The binder covered a largely helical surface of CheY, a chemotaxis response regulator from Bacillota. On this surface, exposed leucine, tryptophan, tyrosine and methionine side chains formed a nonpolar patch bordered by polar and acidic residues.

Target sequence: MVTPAYGRVYHNASKGCDEMKVLIIDDSPLVRTILKEYLREAGHEIREAGTNQEALWLFSTEHPDLIIRDLFMPDGDAIESIHYFKAMDPGVKILICSTESSKNEILSGLKAGALDVVLKPLEKDQVIFVLNRMAAS

Starting sequence of the 73-residue minibinder: SYEERADPPARRLLARARRELARRWGRGERDFMDLIRAAMRPIVADPEVDREGRRLVLAVVIQDIEEEQRRAQ

Here is the predicted structure of the unmutated complex.
Amino acid sequence: MVTPAYGRVYHNASKGCDEMKVLIIDDSPLVRTILKEYLREAGHEIREAGTNQEALWLFSTEHPDLIIRDLFMPDGDAIESIHYFKAMDPGVKILICSTESSKNEILSGLKAGALDVVLKPLEKDQVIFVLNRMAAS
Amino acid sequence: SYEERADPPARRLLARARRELARRWGRGERDFMDLIRAAMRPIVADPEVDREGRRLVLAVVIQDIEEEQRRAQ
């Protein structure tokens, strides 16, 4: 039985931020830790998933505003996942997180409805810049 | 429960999803993502089901698949 308690809610006490509920989907615990650190500093609520199954559960129960999704997950096709999330919730914002070697997959993800991409290895200022742009849109 | 929160259009789609799951299980299909894709296909096409209804149906379908996986062990 999958529990609804995946992830922890972090809440920044600052007011006036463009706070989002963000679902991180990446099978690397290191990548998830890095993204959580950056997102907490920006005041966002965070949920994380290490598998597509966990991600679908959190999507269905937590209603994220933004999904940060790795293109390569061992248990499912990322492009199909992006299309699915947008079909289920056209308002959800999707950011691809991937390597430059995935150019064809990145393009396919943008066509499926992702708004933007950040390339690994992740840099804090790049991630925050992209997130701020997406929060304003 | 998530099923109890679903309105009538969402409940109709859940019933269709459950029939599709049963059909696929009867053919021996067990891959989580394949089952989700098949069961949820009608939901994205139905204009009477809103975002909340789609999410509630998805939550119930996930629970159903996980219960079937547990029974099969």
């Amino acid at each position: 039985m999958v529990t609804p308690a995946y992830g922890r809610v972090y809440h920044n006490a600052s007011k006036g931020c463009d706070e989002m509920k963000v679902l991180i989907i990446d099978d690397s615990p290191l990548v998830r830790t890095i993204l959580k650190e950056y997102l907490r500093e920006a005041g966002h609520e965070i949920r994380e998933a290490g598998t597509n199954q966990e991600a679908l559960w959190l999507f269905s129960t937590e209603h994220p505003d933004l999904i940060i999704r790795d293109l390569f997950m061992p248990d499912g096709d990322a492009i199909e996942s992006i299309h699915y999330f947008k079909a289920m919730d056209p308002g959800v914002k999707i950011l691809i997180c991937s390597t430059e070697s995935s150019k064809n997959e990145i393009l396919s993800g943008l066509k499926a409805g992702a708004l933007d991409v950040v390339l690994k290895p992740l840099e804090k200022d790049q991630v925050i810049f992209v997130l701020n742009r997406m929060a304003a849109s | 429960s998530y099923e109890e929160r679903a309105d009538p259009p969402a409940r109709r789609l859940l019933a269709r999803a459950r029939r599709e799951l049963a059909r696929r299980w009867g053919r021996g299909e067990r891959d989580f993502m394949d089952l989700i894709r098949a069961a949820m296909r009608p939901i994205v096409a139905d204009p009477e089901v809103d975002r909340e209804g789609r999410r509630l149906v998805l939550a119930v379908v996930i629970q159903d698949i996980e219960e079937e996986q547990r029974r099969a062990q």

The binder met the target mainly through its second and third helices. Each mutant was made from the best design so far, called the incumbent, and compared with it. All structures and outcomes described here were computed predictions, unverified by measurement.

## Mutant 1

When arginine 51 to histidine was put into the binder, predicted affinity fell. In the third helix, Arg51 had formed a salt bridge with target Asp89, which a shorter, mostly neutral histidine probably could not replace. The mutant had no reliable bound position.

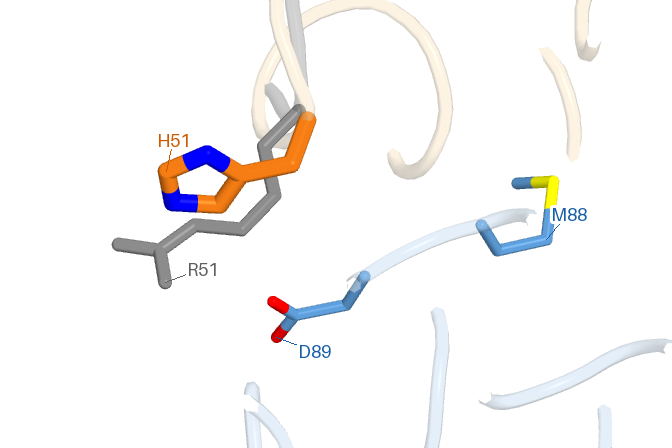
Arginine 51 (gray) to histidine (orange), with target Met88 and Asp89 in blue. Here and below, any dashes link polar atoms that lie close in one sampled model; the text follows the consensus of the predictions, so the two can differ.

## Mutant 2

As for isoleucine 36 to phenylalanine, methionine 40 to arginine and arginine 54 to lysine, modelled binding got worse. Ile36 and Met40 had rested on target Tyr84, while Met40 and Arg54 had touched target Met88. The mutant's placement was uncertain. A charge on this nonpolar patch was a plausible cause, but no mutation was isolated.

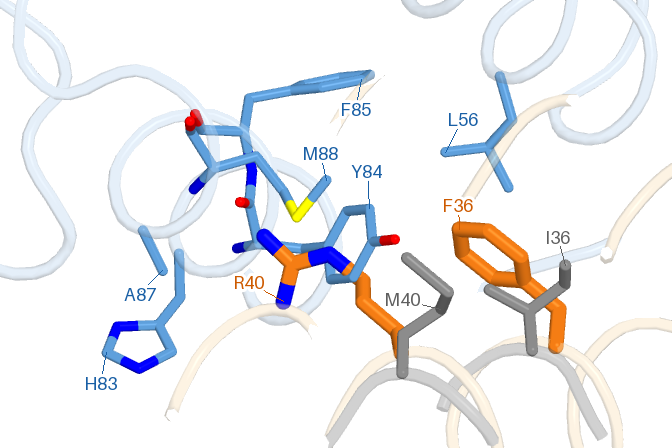
Methionine 40 to arginine and isoleucine 36 to phenylalanine, overlaid on the earlier pose near target Tyr84 and Met88.

## Mutant 3

The mutant carrying phenylalanine 32 to serine, arginine 37 to asparagine and leucine 58 to threonine had lower predicted affinity than the incumbent. Phe32 had covered target Gln53 and Leu56, Arg37 had paired with target Glu80, and Leu58 had nestled among target Phe59, Ser60, Tyr84 and Met88. No dependable complex emerged, perhaps because the smaller polar replacements sacrificed both packing and charge pairing.

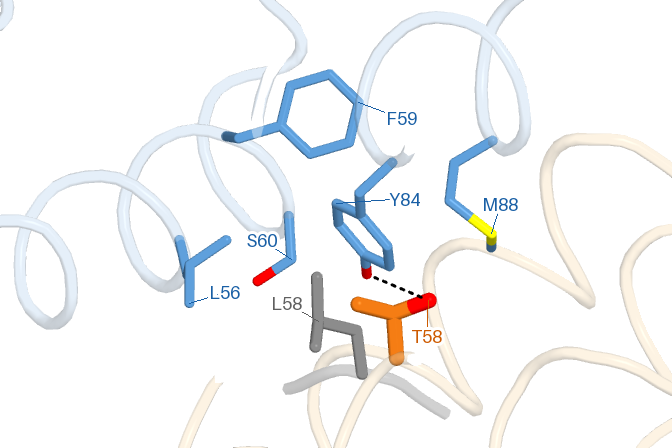
Leucine 58 to threonine, near target Phe59, Ser60, Tyr84 and Met88.

## Mutant 4

With isoleucine 36 to leucine, glutamate 52 to glutamine and glutamate 67 to methionine, the binder's predicted hold loosened. Ile36 had leaned on target Tyr84, whereas Glu52 had only grazed target His63 and Glu67 had lacked a stable partner. The new arrangement was uncertain, leaving the cause unresolved.

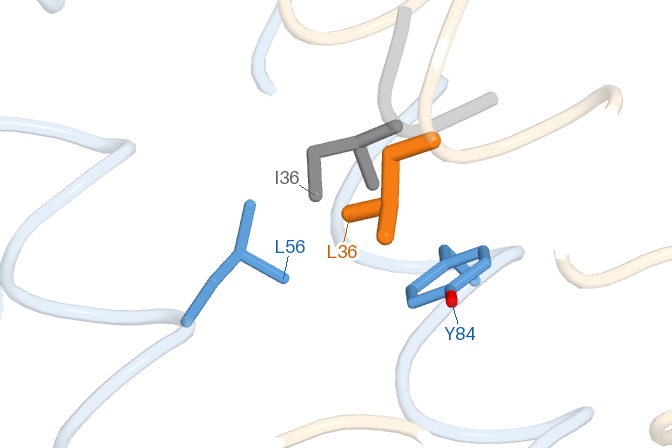
Isoleucine 36 to leucine, near target Leu56 and Tyr84.

## Mutant 5

Alanine 6 to leucine improved computed binding over the incumbent and was carried forward. Neither side chain at this loop position touched the target consistently, and binder Leu58 lost contact with target Tyr84. The contacts did not explain the gain.

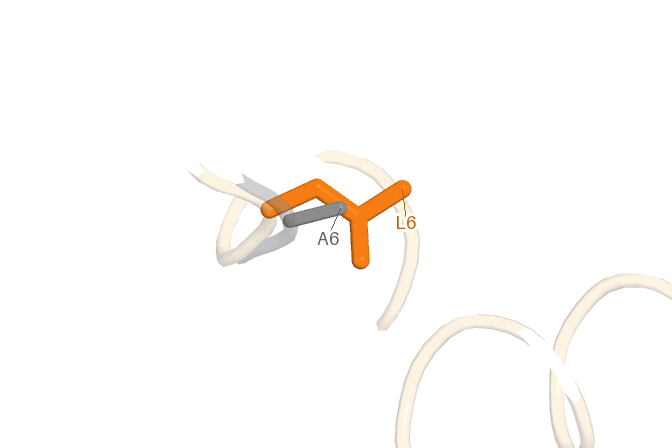
Alanine 6 to leucine, with no target residue close enough to draw.

## Mutant 6

Once arginine 51 to glutamine was introduced, the prediction was impaired binding. Glutamine hydrogen-bonded to target Asp89, but gave up arginine's salt bridge to that residue and its hydrogen bond to target His63. In this background, the neutral amide seemed an incomplete substitute.

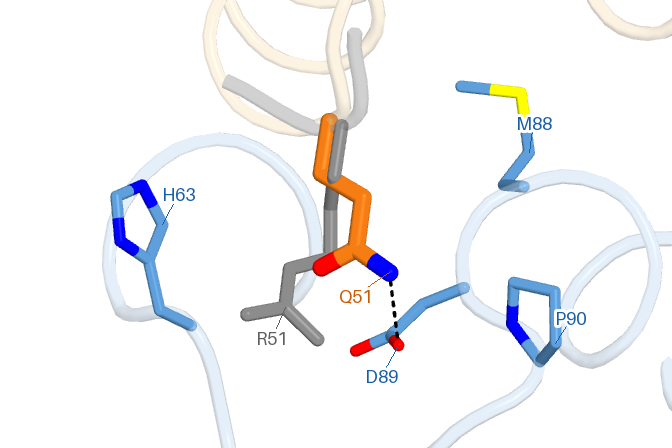
Arginine 51 to glutamine, near target His63 and Asp89.

## Mutant 7

When arginine 51 to glutamine and glutamate 66 to glutamine went in together, predicted affinity rose sharply, and both were kept. Gln51 again hydrogen-bonded to target Asp89. Farther along the third helix, Gln66 only brushed target Gln53, to which Glu66 had hydrogen-bonded. Binder Ile43 gained contact with target Met88, while Phe32 left target Leu56, Ile36 left target Tyr84, and Arg54 lost its hydrogen bond to the target backbone.

Comparison with mutant 6 traced the gain to Gln66, at least alongside Gln51. Removing opposite charges together preserved the binder's net charge, which may have mattered, but the contacts offered no clear explanation.

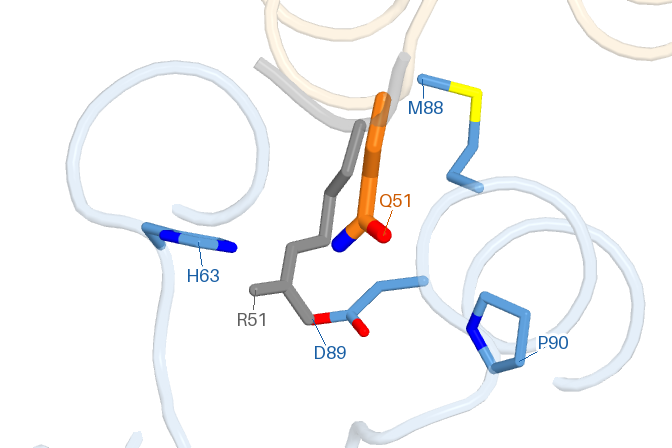
Arginine 51 to glutamine, near target His63, Met88, Asp89 and Pro90.

## Mutant 8

For tyrosine 2 to leucine with methionine 33 to phenylalanine, modelled binding got much worse. The loop residue Tyr2 had lain against target Trp57 and Thr61, and Met33 against target Asn52 and Leu56. The mutant could not be placed reliably. Lost aromatic packing on the tryptophan was one possible cause.

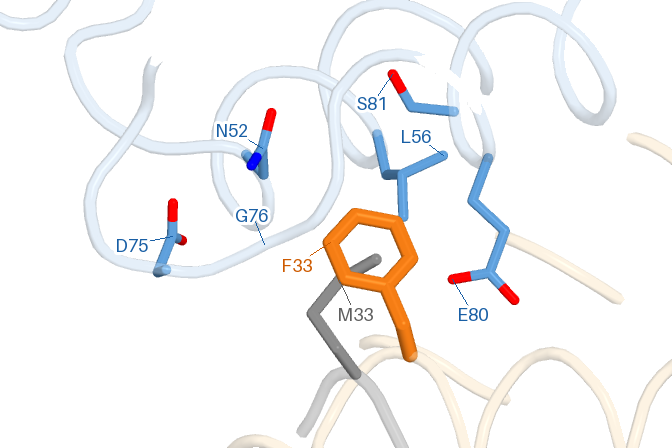
Methionine 33 to phenylalanine, near target Asn52, Leu56, Asp75 and Gly76.

## Mutant 9

The glutamine 63 to leucine mutant had far lower predicted affinity than the incumbent. Both side chains reached from the third helix to target Trp57, so this contact did not explain the drop. Elsewhere, binder Ile43 left target Met88, and Arg55 traded a hydrogen bond to the backbone of target Ser60 for a salt bridge with target Asp89.

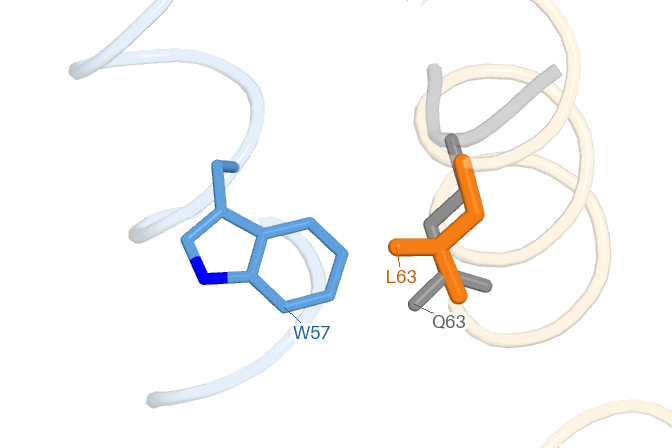
Glutamine 63 to leucine, beside target Trp57.

## Mutant 10

With alanine 17 to leucine, tryptophan 25 to phenylalanine and methionine 33 to phenylalanine, the predicted hold tightened, and all three entered the incumbent. Positions 17 and 25, in the first helix, made no lasting target contact before or after. Phe33 stayed on target Asn52 and exchanged target Leu56 for Gln53, Asp75 and Gly76, while binder Phe32 and Leu58 picked up that leucine.

The ring's broader coverage may have helped, although the first-helix mutations could also have contributed. Phe33 had appeared in mutant 8 too, so it was no guarantee of improvement.

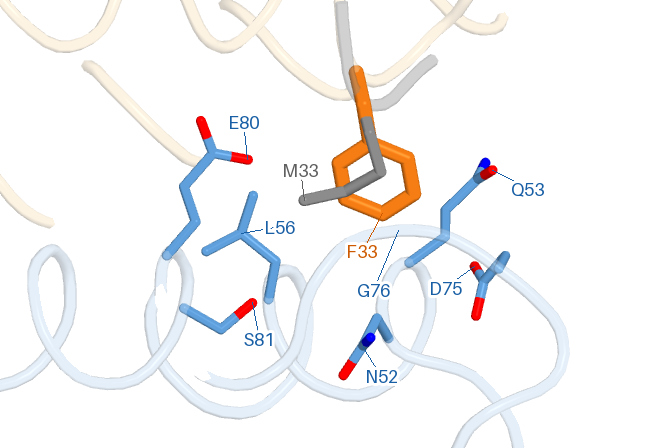
Methionine 33 to phenylalanine, near target Asn52, Gln53, Asp75 and Gly76.

## Mutant 11

After phenylalanine 33 to methionine, leucine 58 to methionine and alanine 59 to glycine, computed binding deteriorated severely. The mutations removed the newly added ring, altered the side chain on target Leu56, Ser60 and Met88, and deleted a methyl group facing target Trp57. No trustworthy complex resulted. Glycine may also have weakened the third helix, but the effects could not be separated.

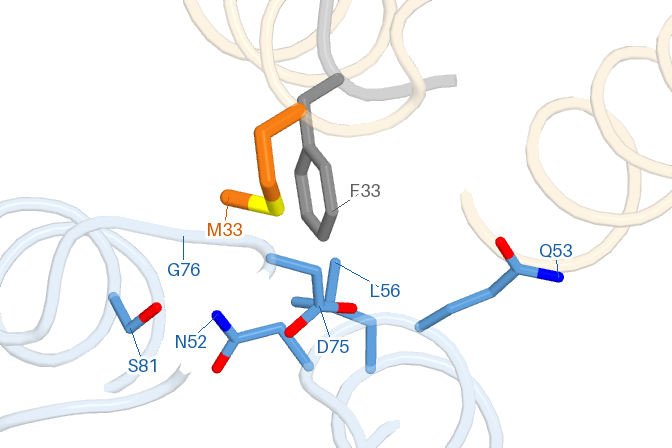
Phenylalanine 33 to methionine, near target Asn52, Gln53, Asp75 and Gly76.

## Mutant 12

On introducing leucine 58 to glutamate, the prediction was greatly impaired binding. Leu58 had sat against target Leu56, Ser60 and Met88, and the mutant found no convincing bound position. Burying a carboxylate in these largely nonpolar surroundings would probably strip away its water without supplying a compensating charge.

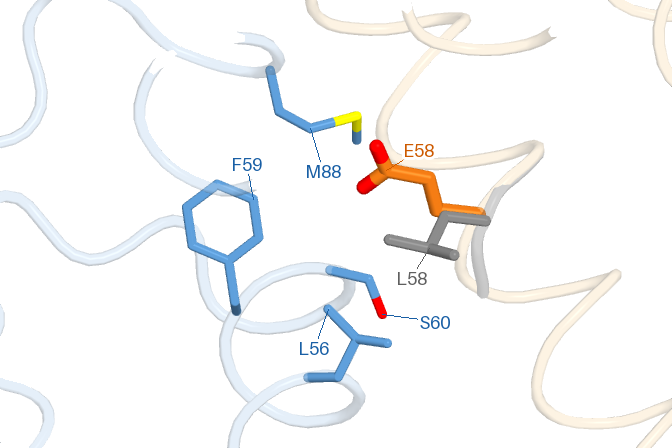
Leucine 58 to glutamate, overlaid on the earlier pose near target Leu56, Phe59, Ser60 and Met88.

## Mutant 13

When phenylalanine 32 to threonine and glutamine 66 to leucine were put in, predicted affinity fell steeply. Phe32 had covered target Gln53 and Leu56, whereas Gln66 had scarcely reached target Gln53. The lost ring seemed the likelier cause, though paired mutations and an uncertain structure left this open.

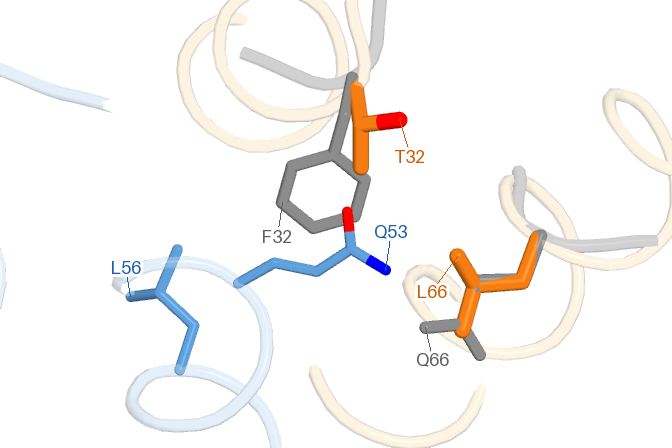
Phenylalanine 32 to threonine and glutamine 66 to leucine, near target Gln53 and Leu56.

## Mutant 14

As for arginine 54 to alanine, arginine 55 to histidine and glutamine 63 to glutamate, modelled binding got far worse. Ala54 still touched target Met88 but lacked arginine's hydrogen bond to its backbone. His55 added packing on target Phe59 and Met88 but lost the hydrogen bond to target His63, and binder Glu63 stayed on target Trp57. The missing bonds or the third helix's shift toward negative charge could have been responsible.

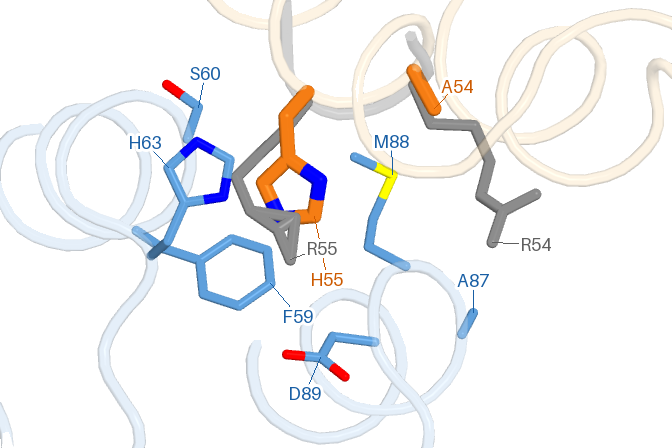
Arginine 55 to histidine and arginine 54 to alanine, near target Phe59, His63 and Met88.

## Mutant 15

The mutant combining tyrosine 2 to arginine and arginine 55 to tryptophan had lower predicted affinity than the incumbent. Arg2 retained target Trp57 but lost target Thr61. Trp55 spread onto target Phe59, Met88 and Asp89, while hydrogen bonds from binder positions 55 and 51 to target His63 and Asp89, respectively, disappeared. Wider packing apparently did not offset the combined losses.

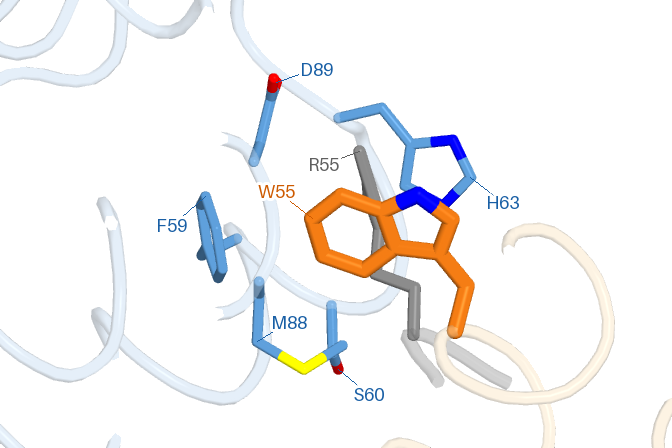
Arginine 55 to tryptophan, near target Phe59, His63, Met88 and Asp89.

## Mutant 16

With phenylalanine 33 to glutamate and arginine 37 to tyrosine, the predicted hold loosened greatly. These second-helix mutations replaced the ring beside target Asp75 with an acid and removed the positive partner of target Glu80. Repulsion from this acidic edge was plausible, although the mutant's position was too uncertain to show it.

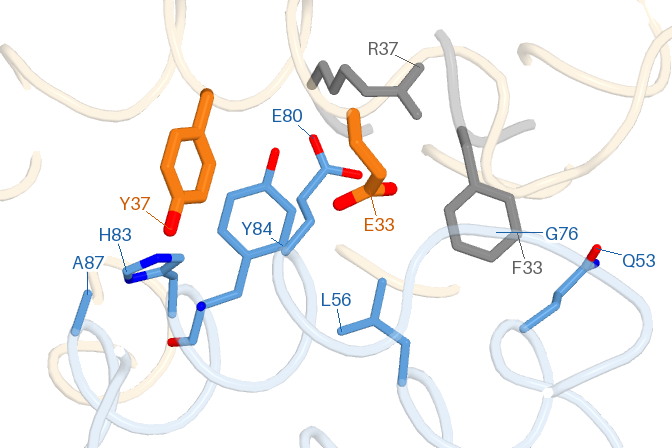
Phenylalanine 33 to glutamate and arginine 37 to tyrosine, overlaid on the earlier pose near target Gly76 and Glu80.

## Mutant 17

Phenylalanine 32 to threonine alone made computed binding deteriorate sharply. Thr32 kept target Gln53 but lost target Leu56. Binder Ile36 and Leu58 also lost that leucine, although Phe33 shifted onto it. The large ring at position 32 therefore appeared to support a whole hydrophobic cluster, and its removal could have accounted for mutant 13.

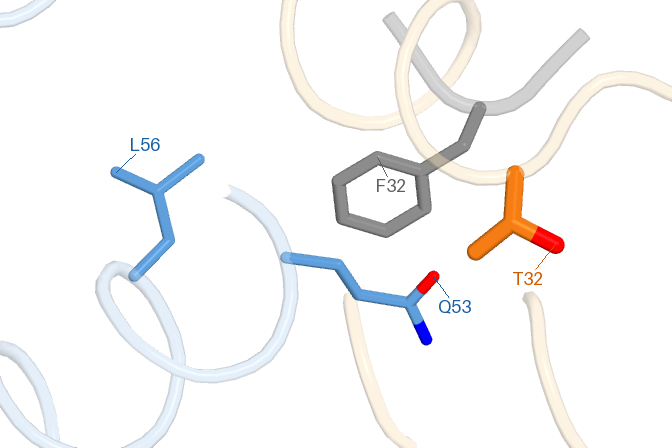
Phenylalanine 32 to threonine, near target Gln53 and Leu56.

## Mutant 18

Once phenylalanine 33 to leucine and alanine 59 to serine were introduced, the prediction was severely impaired binding. Leu33 lost target Asn52 and Gln53 and only skimmed target Asp75 and Gly76. Ser59 exchanged alanine's packing on target Trp57 for hydrogen bonding to target Ser60. The new polar contacts seemingly could not repay the lost packing.

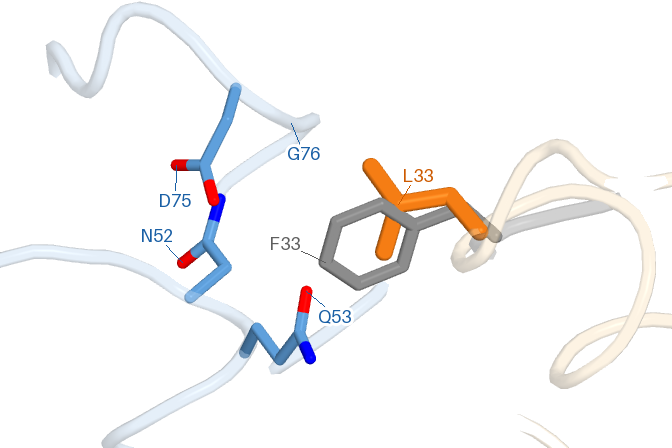
Phenylalanine 33 to leucine, near target Asn52, Gln53, Asp75 and Gly76.

## Mutant 19

When methionine 40 to leucine and valine 44 to phenylalanine went into the second helix, predicted affinity fell a long way. Leu40 kept target Tyr84 but lost target Met88, while Phe44 touched target Ala87 and Met88 as valine had. Binder Arg54 also left target Met88. Shorter reach at position 40 or extra bulk at 44 may have disturbed the fit.

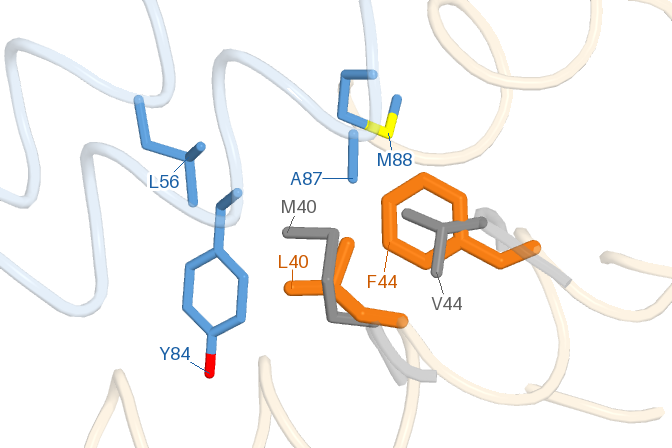
Valine 44 to phenylalanine and methionine 40 to leucine, near target Tyr84, Ala87 and Met88.

## What the predictions favored

The best design was mutant 10, predicted to bind far better than the start. It carried the new residues Leu6, Leu17, Phe25, Phe33, Gln51 and Gln66.

Final sequence: SYEERLDPPARRLLARLRRELARRFGRGERDFFDLIRAAMRPIVADPEVDQEGRRLVLAVVIQDIQEEQRRAQ

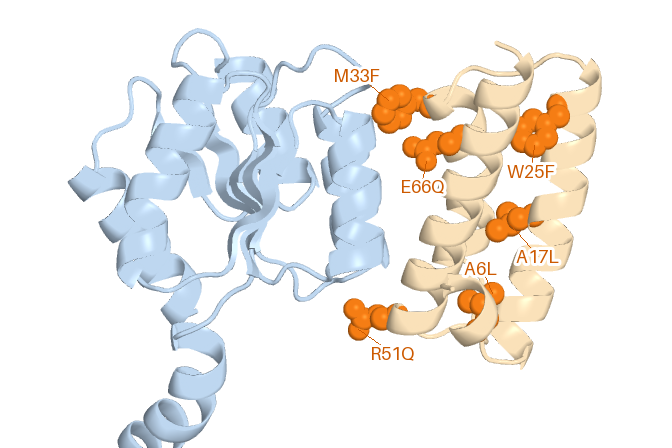
The final complex, with the target pale blue, the binder pale orange and side chains that differ from the start as orange spheres.

The predictions favored a closely fitted nonpolar core over target Leu56, Trp57, Tyr84 and Met88. Single mutations gave the clearest support for a large aromatic side chain at binder position 32 and a nonpolar one at 58. Binder Tyr2, Ile36, Met40, Ile43, Val44, Ala59 and Ile62 completed the packing, and Phe33 extended it to the target loop at Asp75 and Gly76, though none of these was tested alone.

Around that core, the predictions favored polar binder residues: Arg37 for target Glu80, Arg54 for the backbone of target Met88, Arg55 for target His63, and glutamine over leucine at position 63. Gln51, facing target Asp89, was favored only together with Gln66. The changes to avoid, by these predictions, were burying a charge in the core, shrinking the aromatic contacts, and trading the rim's polar side chains for greasier ones.